# Reshaping a minibinder against ribose-5-phosphate isomerase A

Target, ribose-5-phosphate isomerase A from Actinomycetota: MDAHETEKIVAARSAARAVEDGMIVGLGTGSTVAHFLTELAERRPQRLRCVATSPGTEAAARRLGLPVETFDRLERLDLAVDGADQVSPELWLVKGGGGAHAREKVAAAAAERFVVIVGSDKLVEKIVPPIPLELMPFGLLATLRRLSSLGELARREAPATPDGNVLVDLLGRVDDPAALARELDAVPGVIAHGIFPADLVSEVLIGKPDGSVERRSAAAQR

Starting binder, 87 residues: GEVDDITDMFFFFLPFFRDNPKGEKDKEAYIEVNAIAILYIFALGDAKTEKEQKKAKKELKKKLEKAEKKYSGDNKVIKFYLSFLSN

Structure prediction before any mutation:
Amino acid sequence: MDAHETEKIVAARSAARAVEDGMIVGLGTGSTVAHFLTELAERRPQRLRCVATSPGTEAAARRLGLPVETFDRLERLDLAVDGADQVSPELWLVKGGGGAHAREKVAAAAAERFVVIVGSDKLVEKIVPPIPLELMPFGLLATLRRLSSLGELARREAPATPDGNVLVDLLGRVDDPAALARELDAVPGVIAHGIFPADLVSEVLIGKPDGSVERRSAAAQR
Amino acid sequence: GEVDDITDMFFFFLPFFRDNPKGEKDKEAYIEVNAIAILYIFALGDAKTEKEQKKAKKELKKKLEKAEKKYSGDNKVIKFYLSFLSN
């Protein structure tokens, strides 16, 4: 087994240890979350309640015997666990390579704690493109034209998201992620974007090739 | 359906391979196959058409074949699942 997979496993295992009996846990997507689901199912906390952020995560969690319920009747989560495509030194994230970032951001914002699990290859010196976008199909070409002032756009050859939206990647230099996030938030037709602000992040658990886990949080960085 | 059969085969036999490793390479192979199985279920759960389901199965086979090369084609866990997919 390569060091890359080991890093995902140890990060996921560390996150699974943080899950307590009776928690409502948001389940992210991606290969690191796949290991988290396995570790969580093997621990089998009592009275666990889970909310999945994609149909694929729901299906996998149910096959592992994890109790998944709809988010429609819940106002908050105790914990959300998810991966990232990029993690900056300031703990800003890029997510959305898998196309689930709209639902993932909703879950992260609803959680008392949002814990990010990554291998060391996800650490970047600064955020770089692509920045995933989820766009409403109504008026798509007009929205793309408005967005073109921010950089080159590439439409993904992917199915519509679970919410019926179109995936597009913004391919431009990211000099100020906060400014870019504010600009994207202001564009009609942008349902979500892949920039996750650091203030959503409670902790980042970084798996290392030697099997150790590095922890980063805003409090620890001060 | 046949897609359900593949998932059932993964989860029916995975505990056996977890609990009866014949060496460190079998333990490593189990972990890798388990991750591949979960990624297959992610893809299957997101699939909306039969074409997308077939693509998920093709990617599953491709990932297992790649994993088998790491073990020089001599891993019983991986061989077991590849033989099932050939039928």

The target site was mostly helical, combining small residues (A34, G56, A60) with larger hydrophobics (V33, L37, L64) and polar T38 and R63. It also took in the N-terminus and a loop at P159 and A160.

All structures and binding effects here were computed, and none was measured. The starting binder, which had no reliably predicted pose, served as the current lead until a trial beat it.

## Binder helix 2 and its neighbours

Trial 1 made I31M/E52S, and its predicted interface was about equal to the current lead's. M31 on helix 2 rested against target T38, while S52 on helix 3 found no consistent partner. Neither replacement was kept.

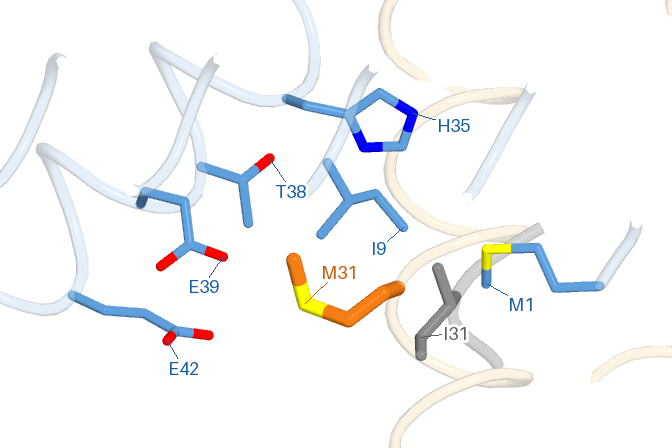
I31M, with the old side chain gray, the new one orange and target residues, including M1, I9 and T38, blue. Dashes in these pictures mark polar contacts in a single prediction; the text counts only contacts that most of the models share.

Trial 2, E28V/N34T, presumably made the binder inferior. Both replacements put β-branched residues in helix 2, which generally costs helix stability, but without a dependable pose no contact could be blamed.

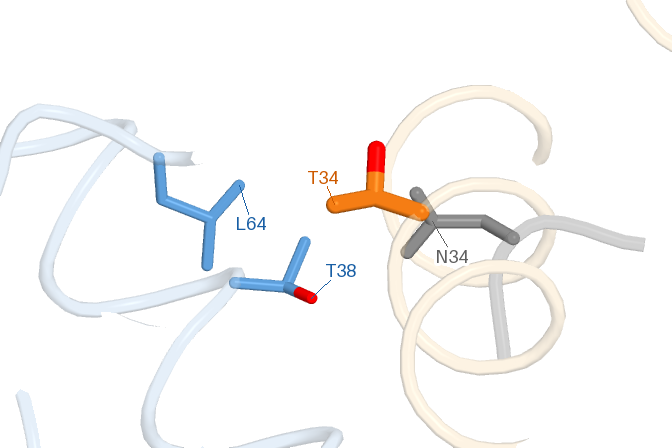
N34T beside target T38 and L64.

What E28Y/E52K did to predicted binding in trial 3 was reduce it. Acids on helices 2 and 3 became an aromatic and a base, and the binder's placement stayed uncertain.

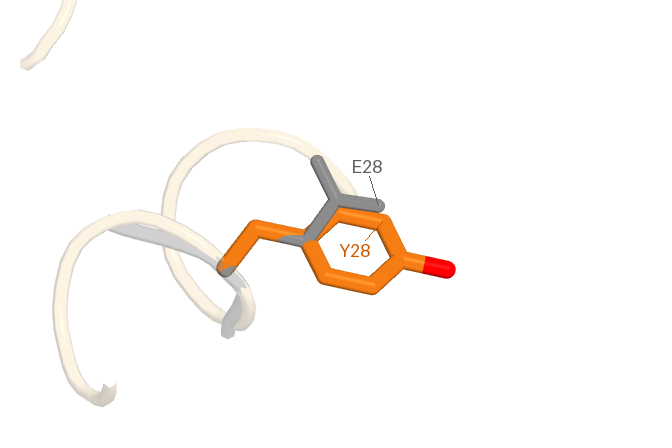
E28Y, with the old binder laid onto the new pose and no target residue near enough to draw.

For T7D/K48V, trial 4, the modelled interface was likely worse. Helix 1 gained a charge and the loop after helix 2 lost one, with no trustworthy contacts to explain the result.

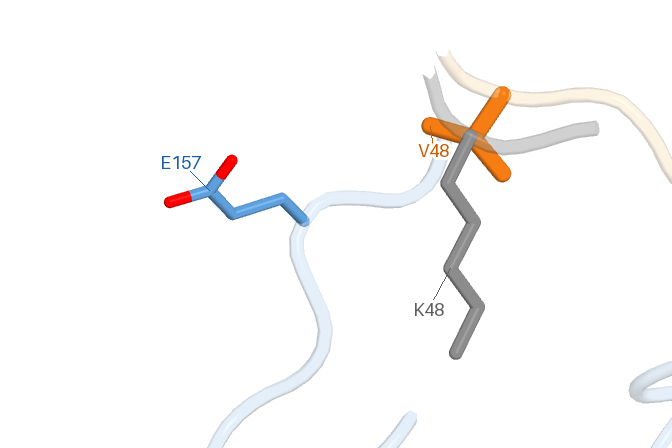
K48V near target E157, with the old binder laid onto the new pose.

In trial 5, D4L/D46N gave a binder predicted to be inferior. Removing acids from helices 1 and 2 did not settle the pose.

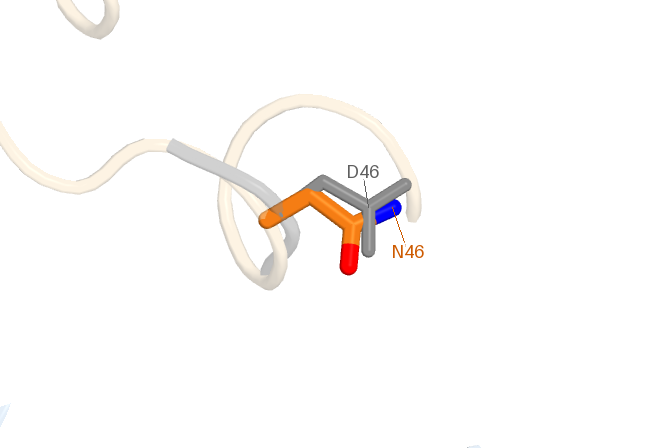
D46N, with the old binder overlaid on the new pose and no target residue within drawing range.

The expected effect of A35R/K48Y in trial 6 was weaker binding. Bulkier residues on helix 2 and the following loop again left the docking unresolved, so the starting sequence remained the current lead.

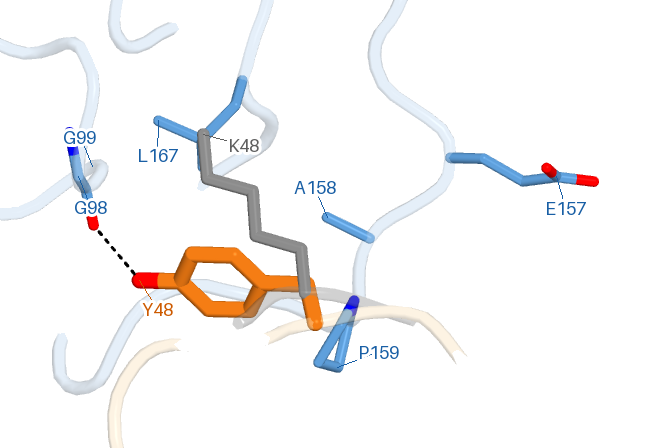
K48Y near target G98, G99 and E157 to P159, with the old binder laid onto the new pose.

## Along helix 2 and into the adjoining loop

Trial 7 made E28D/F42M, and its predicted interface was far better than the current lead's. The binder now took a well-defined pose. D28 lay against target M1, while M42, further along helix 2, nestled among target V33, A34, L37, G56, T57 and A60.

Flexible methionine plausibly followed this largely nonpolar surface between two target helices better than a rigid ring could, although neither replacement was tested alone. The variant became the current lead.

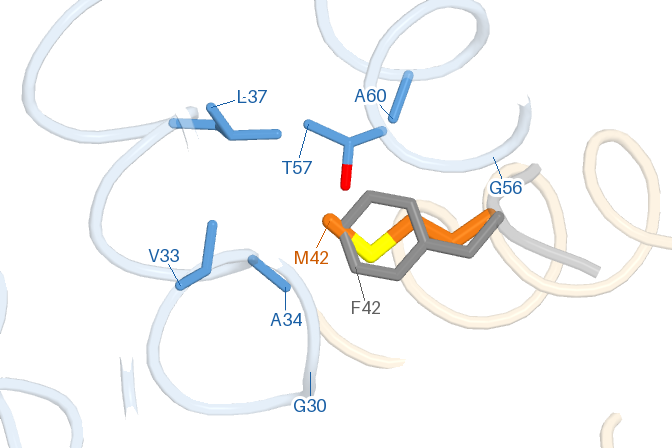
F42M among target V33, A34, L37, G56, T57 and A60.

Trial 8, T7V/M42F, presumably made the binder far inferior. Binder T7 had touched target R63, and M42 had occupied the patch around target A34. With V7 and F42, the pose became unreliable again. D28 was still present, so it was not enough to hold this variant in place.

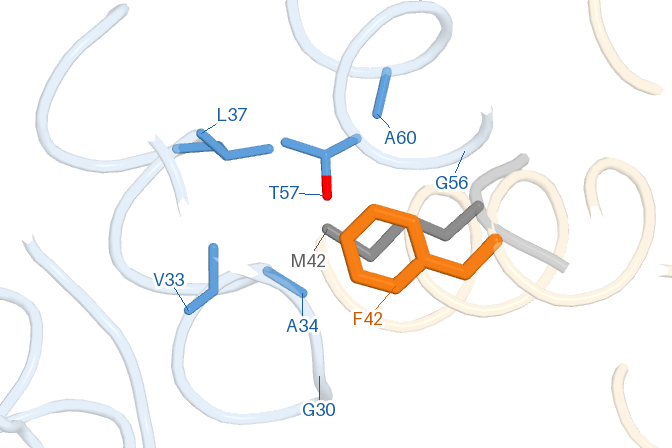
M42F with target G30, V33, A34, L37, G56, T57 and A60.

What T7W/K48V did in trial 9 was sharply reduce predicted binding. W7 touched target R63, as threonine had. In the binder loop, K48 had hydrogen-bonded to the backbone of target A160 and T161, whereas V48 only leaned on P159.

Valine's side chain cannot donate a hydrogen bond, which may explain part of the loss. Binder K70 also lost its salt bridge to target D2, and M42 traded target V33 for T29.

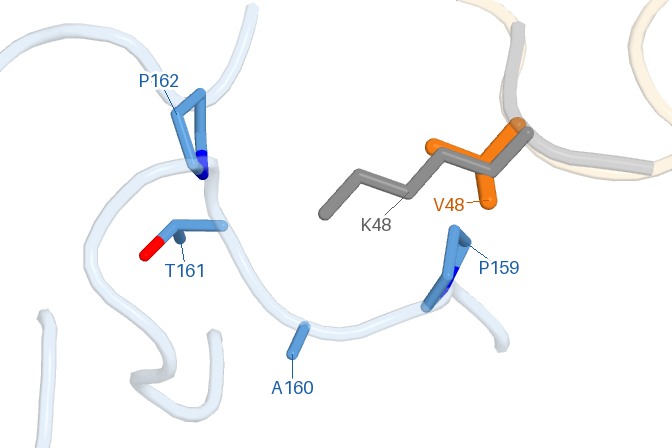
K48V beside target P159, A160, T161 and P162.

For M42F/E52Q, trial 10, the modelled interface was far worse. Q52 kept the contact with target P159. F42 stayed on methionine's patch, but reached target T29 and G30 and no longer met V33. Both returns to phenylalanine thus fared badly with different companions, suggesting that shape mattered here beyond hydrophobicity.

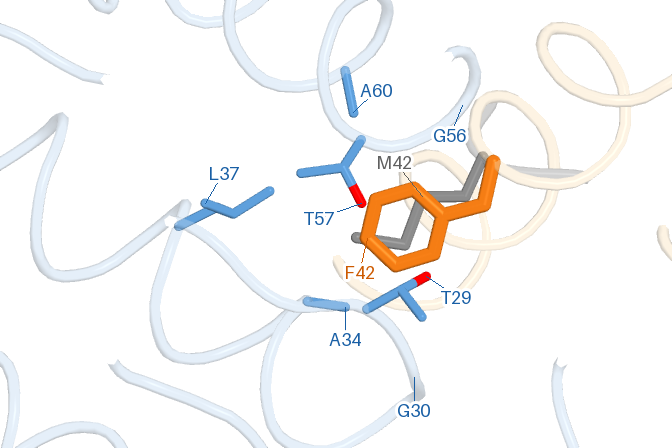
M42F against target T29, G30, A34, L37, G56, T57 and A60.

## The end of helix 2, facing target P55 and G56

In trial 11, F11Y/G45T gave a binder predicted to be far inferior. Y11 pressed on target R63, which F11 had only grazed, and T45 pressed on target P55, G56 and A59, which glycine had just brushed.

Elsewhere, binder Y30 gained a hydrogen bond to target E42, but N34 lost its bond to target T38, and I31 and L39 left target M1 and A34 respectively. Added bulk at position 45 may have shifted helix 2, though Y11 could share the blame.

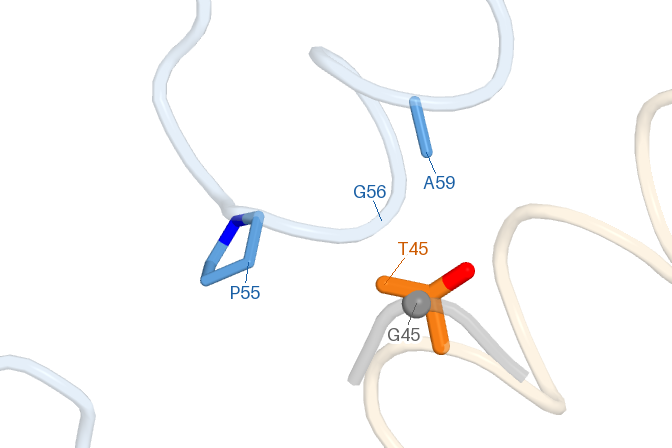
G45T facing target P55, G56 and A59.

The expected effect of I31L/D46Y in trial 12 was much weaker binding. L31 retained isoleucine's contacts with target M1 and I9. D46 had hydrogen-bonded to the backbone of target G56, whereas Y46 lay against S54, P55 and P162.

Binder M42 also lost target L37 and A60, and L39 slid from target A34 to G30. The ring probably cost a polar anchor and disturbed the central packing.

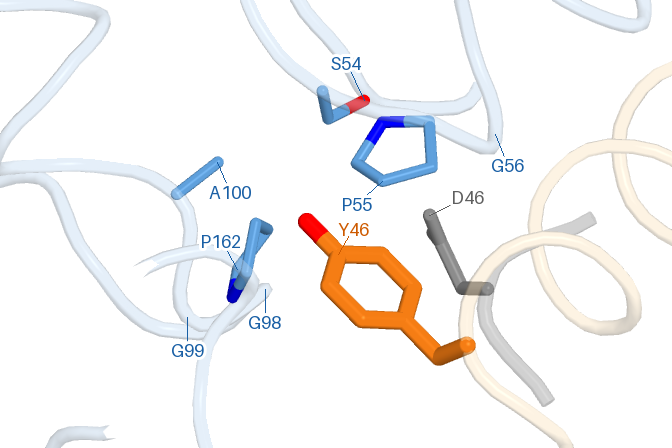
D46Y near target S54, P55, G56 and P162.

## The target's P159 loop and A34 helix

Trial 13 made F10L/K48Q, and its predicted interface was better than the current lead's. Neither residue at binder position 10 held a lasting target contact. Q48 kept the hydrogen bond to the target A160 backbone, gave up the one to T161 and added packing against P159.

Glutamine may suit this loop because it can both pack and donate a hydrogen bond, though an indirect contribution from L10 remained possible. This variant became the current lead.

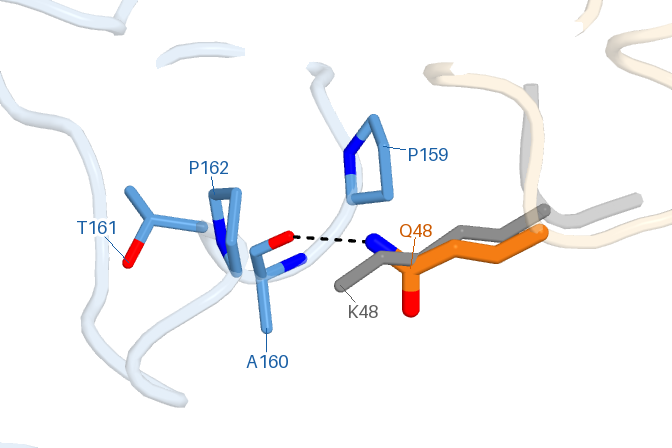
K48Q beside target P159, A160, T161 and P162.

Trial 14, L39M/K63Q, presumably made the binder inferior. M39 kept leucine's contacts with target S31 and A34 and added G30, while binder T7 picked up target R63. Binder position 63, on helix 3, had no stable partner before or after. These contacts did not explain the decline.

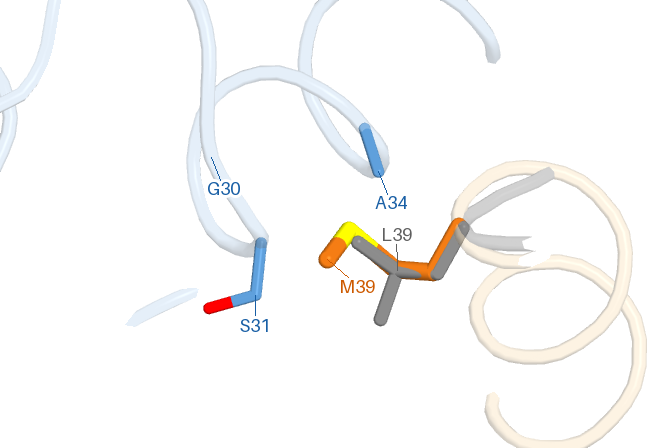
L39M against target G30, S31 and A34.

What E52H/S86N did to predicted binding in trial 15 was essentially nothing. H52 touched target P159 as glutamate had, and position 86 on helix 4 still made no regular contact. The current lead stayed.

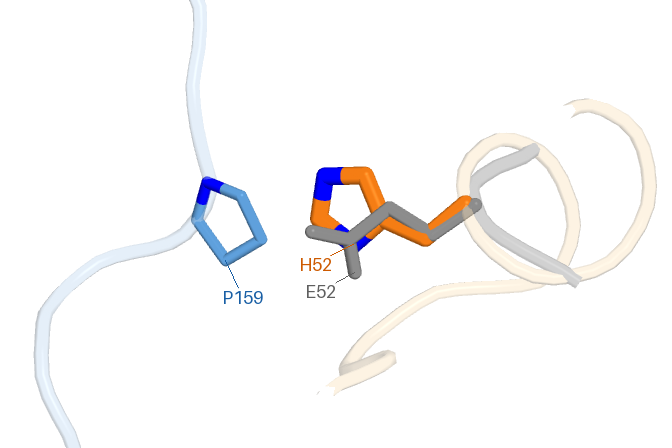
E52H next to target P159.

For A35L/I38Y, trial 16, the modelled interface was far worse. Binder A35 had skimmed target E5, A34 and H35, and I38 had sat against A34 and L64. Enlarging both left no dependable pose, perhaps because this face of helix 2 had too little room.

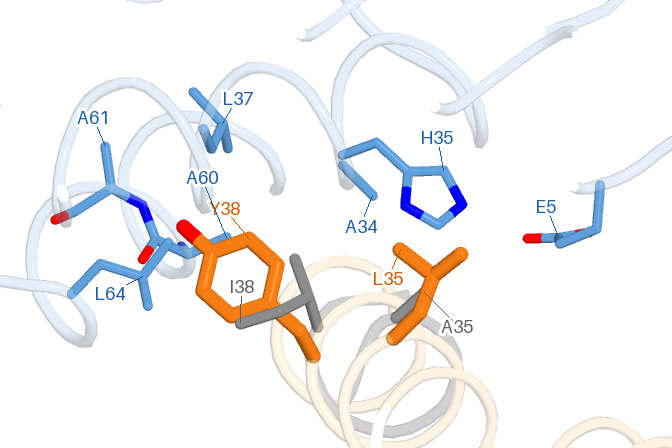
I38Y and A35L near target E5, A34, H35 and L64, with the variant laid onto the earlier design's pose.

## The interface as a whole

The best design came from trial 13 and carried F10L/E28D/F42M/K48Q. It had a confidently modelled interface and was predicted to bind far better than the start.

Final sequence: GEVDDITDMLFFFLPFFRDNPKGEKDKDAYIEVNAIAILYIMALGDAQTEKEQKKAKKELKKKLEKAEKKYSGDNKVIKFYLSFLSN

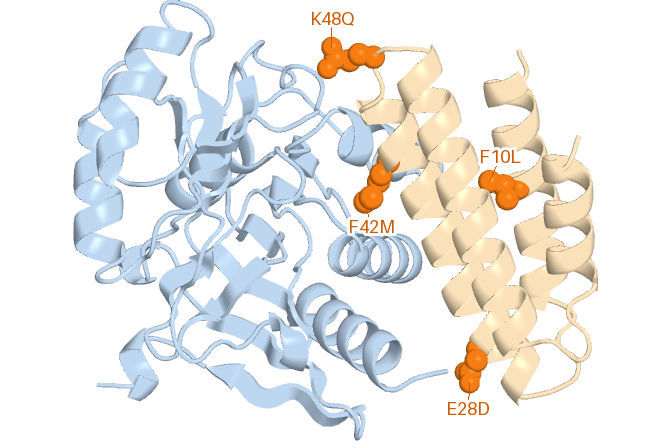
The final complex, with the target pale blue, the binder pale orange and side chains that differ from the start as orange spheres.

The predictions favored an aliphatic face on binder helix 2: flexible M42 between the target's A34 and A60 helices, supported by I38, L39 and I41, with I31 against target M1 and I9. Around that face they favored polar anchors. Binder D28, D46 and Q48 hydrogen-bonded to the target backbone at M1, G56 and A160 respectively, and N34 bonded to target T38. Binder D8 and K70 formed salt bridges with target R63 and D2.

The changes to avoid, all inferred from paired replacements, were rings at binder positions 38, 42 and 46, extra bulk at A35 and G45, and valine at 48. Overall, the predictions favored a close-fitting helix that kept its polar anchors over larger side chains that simply touched more of the target.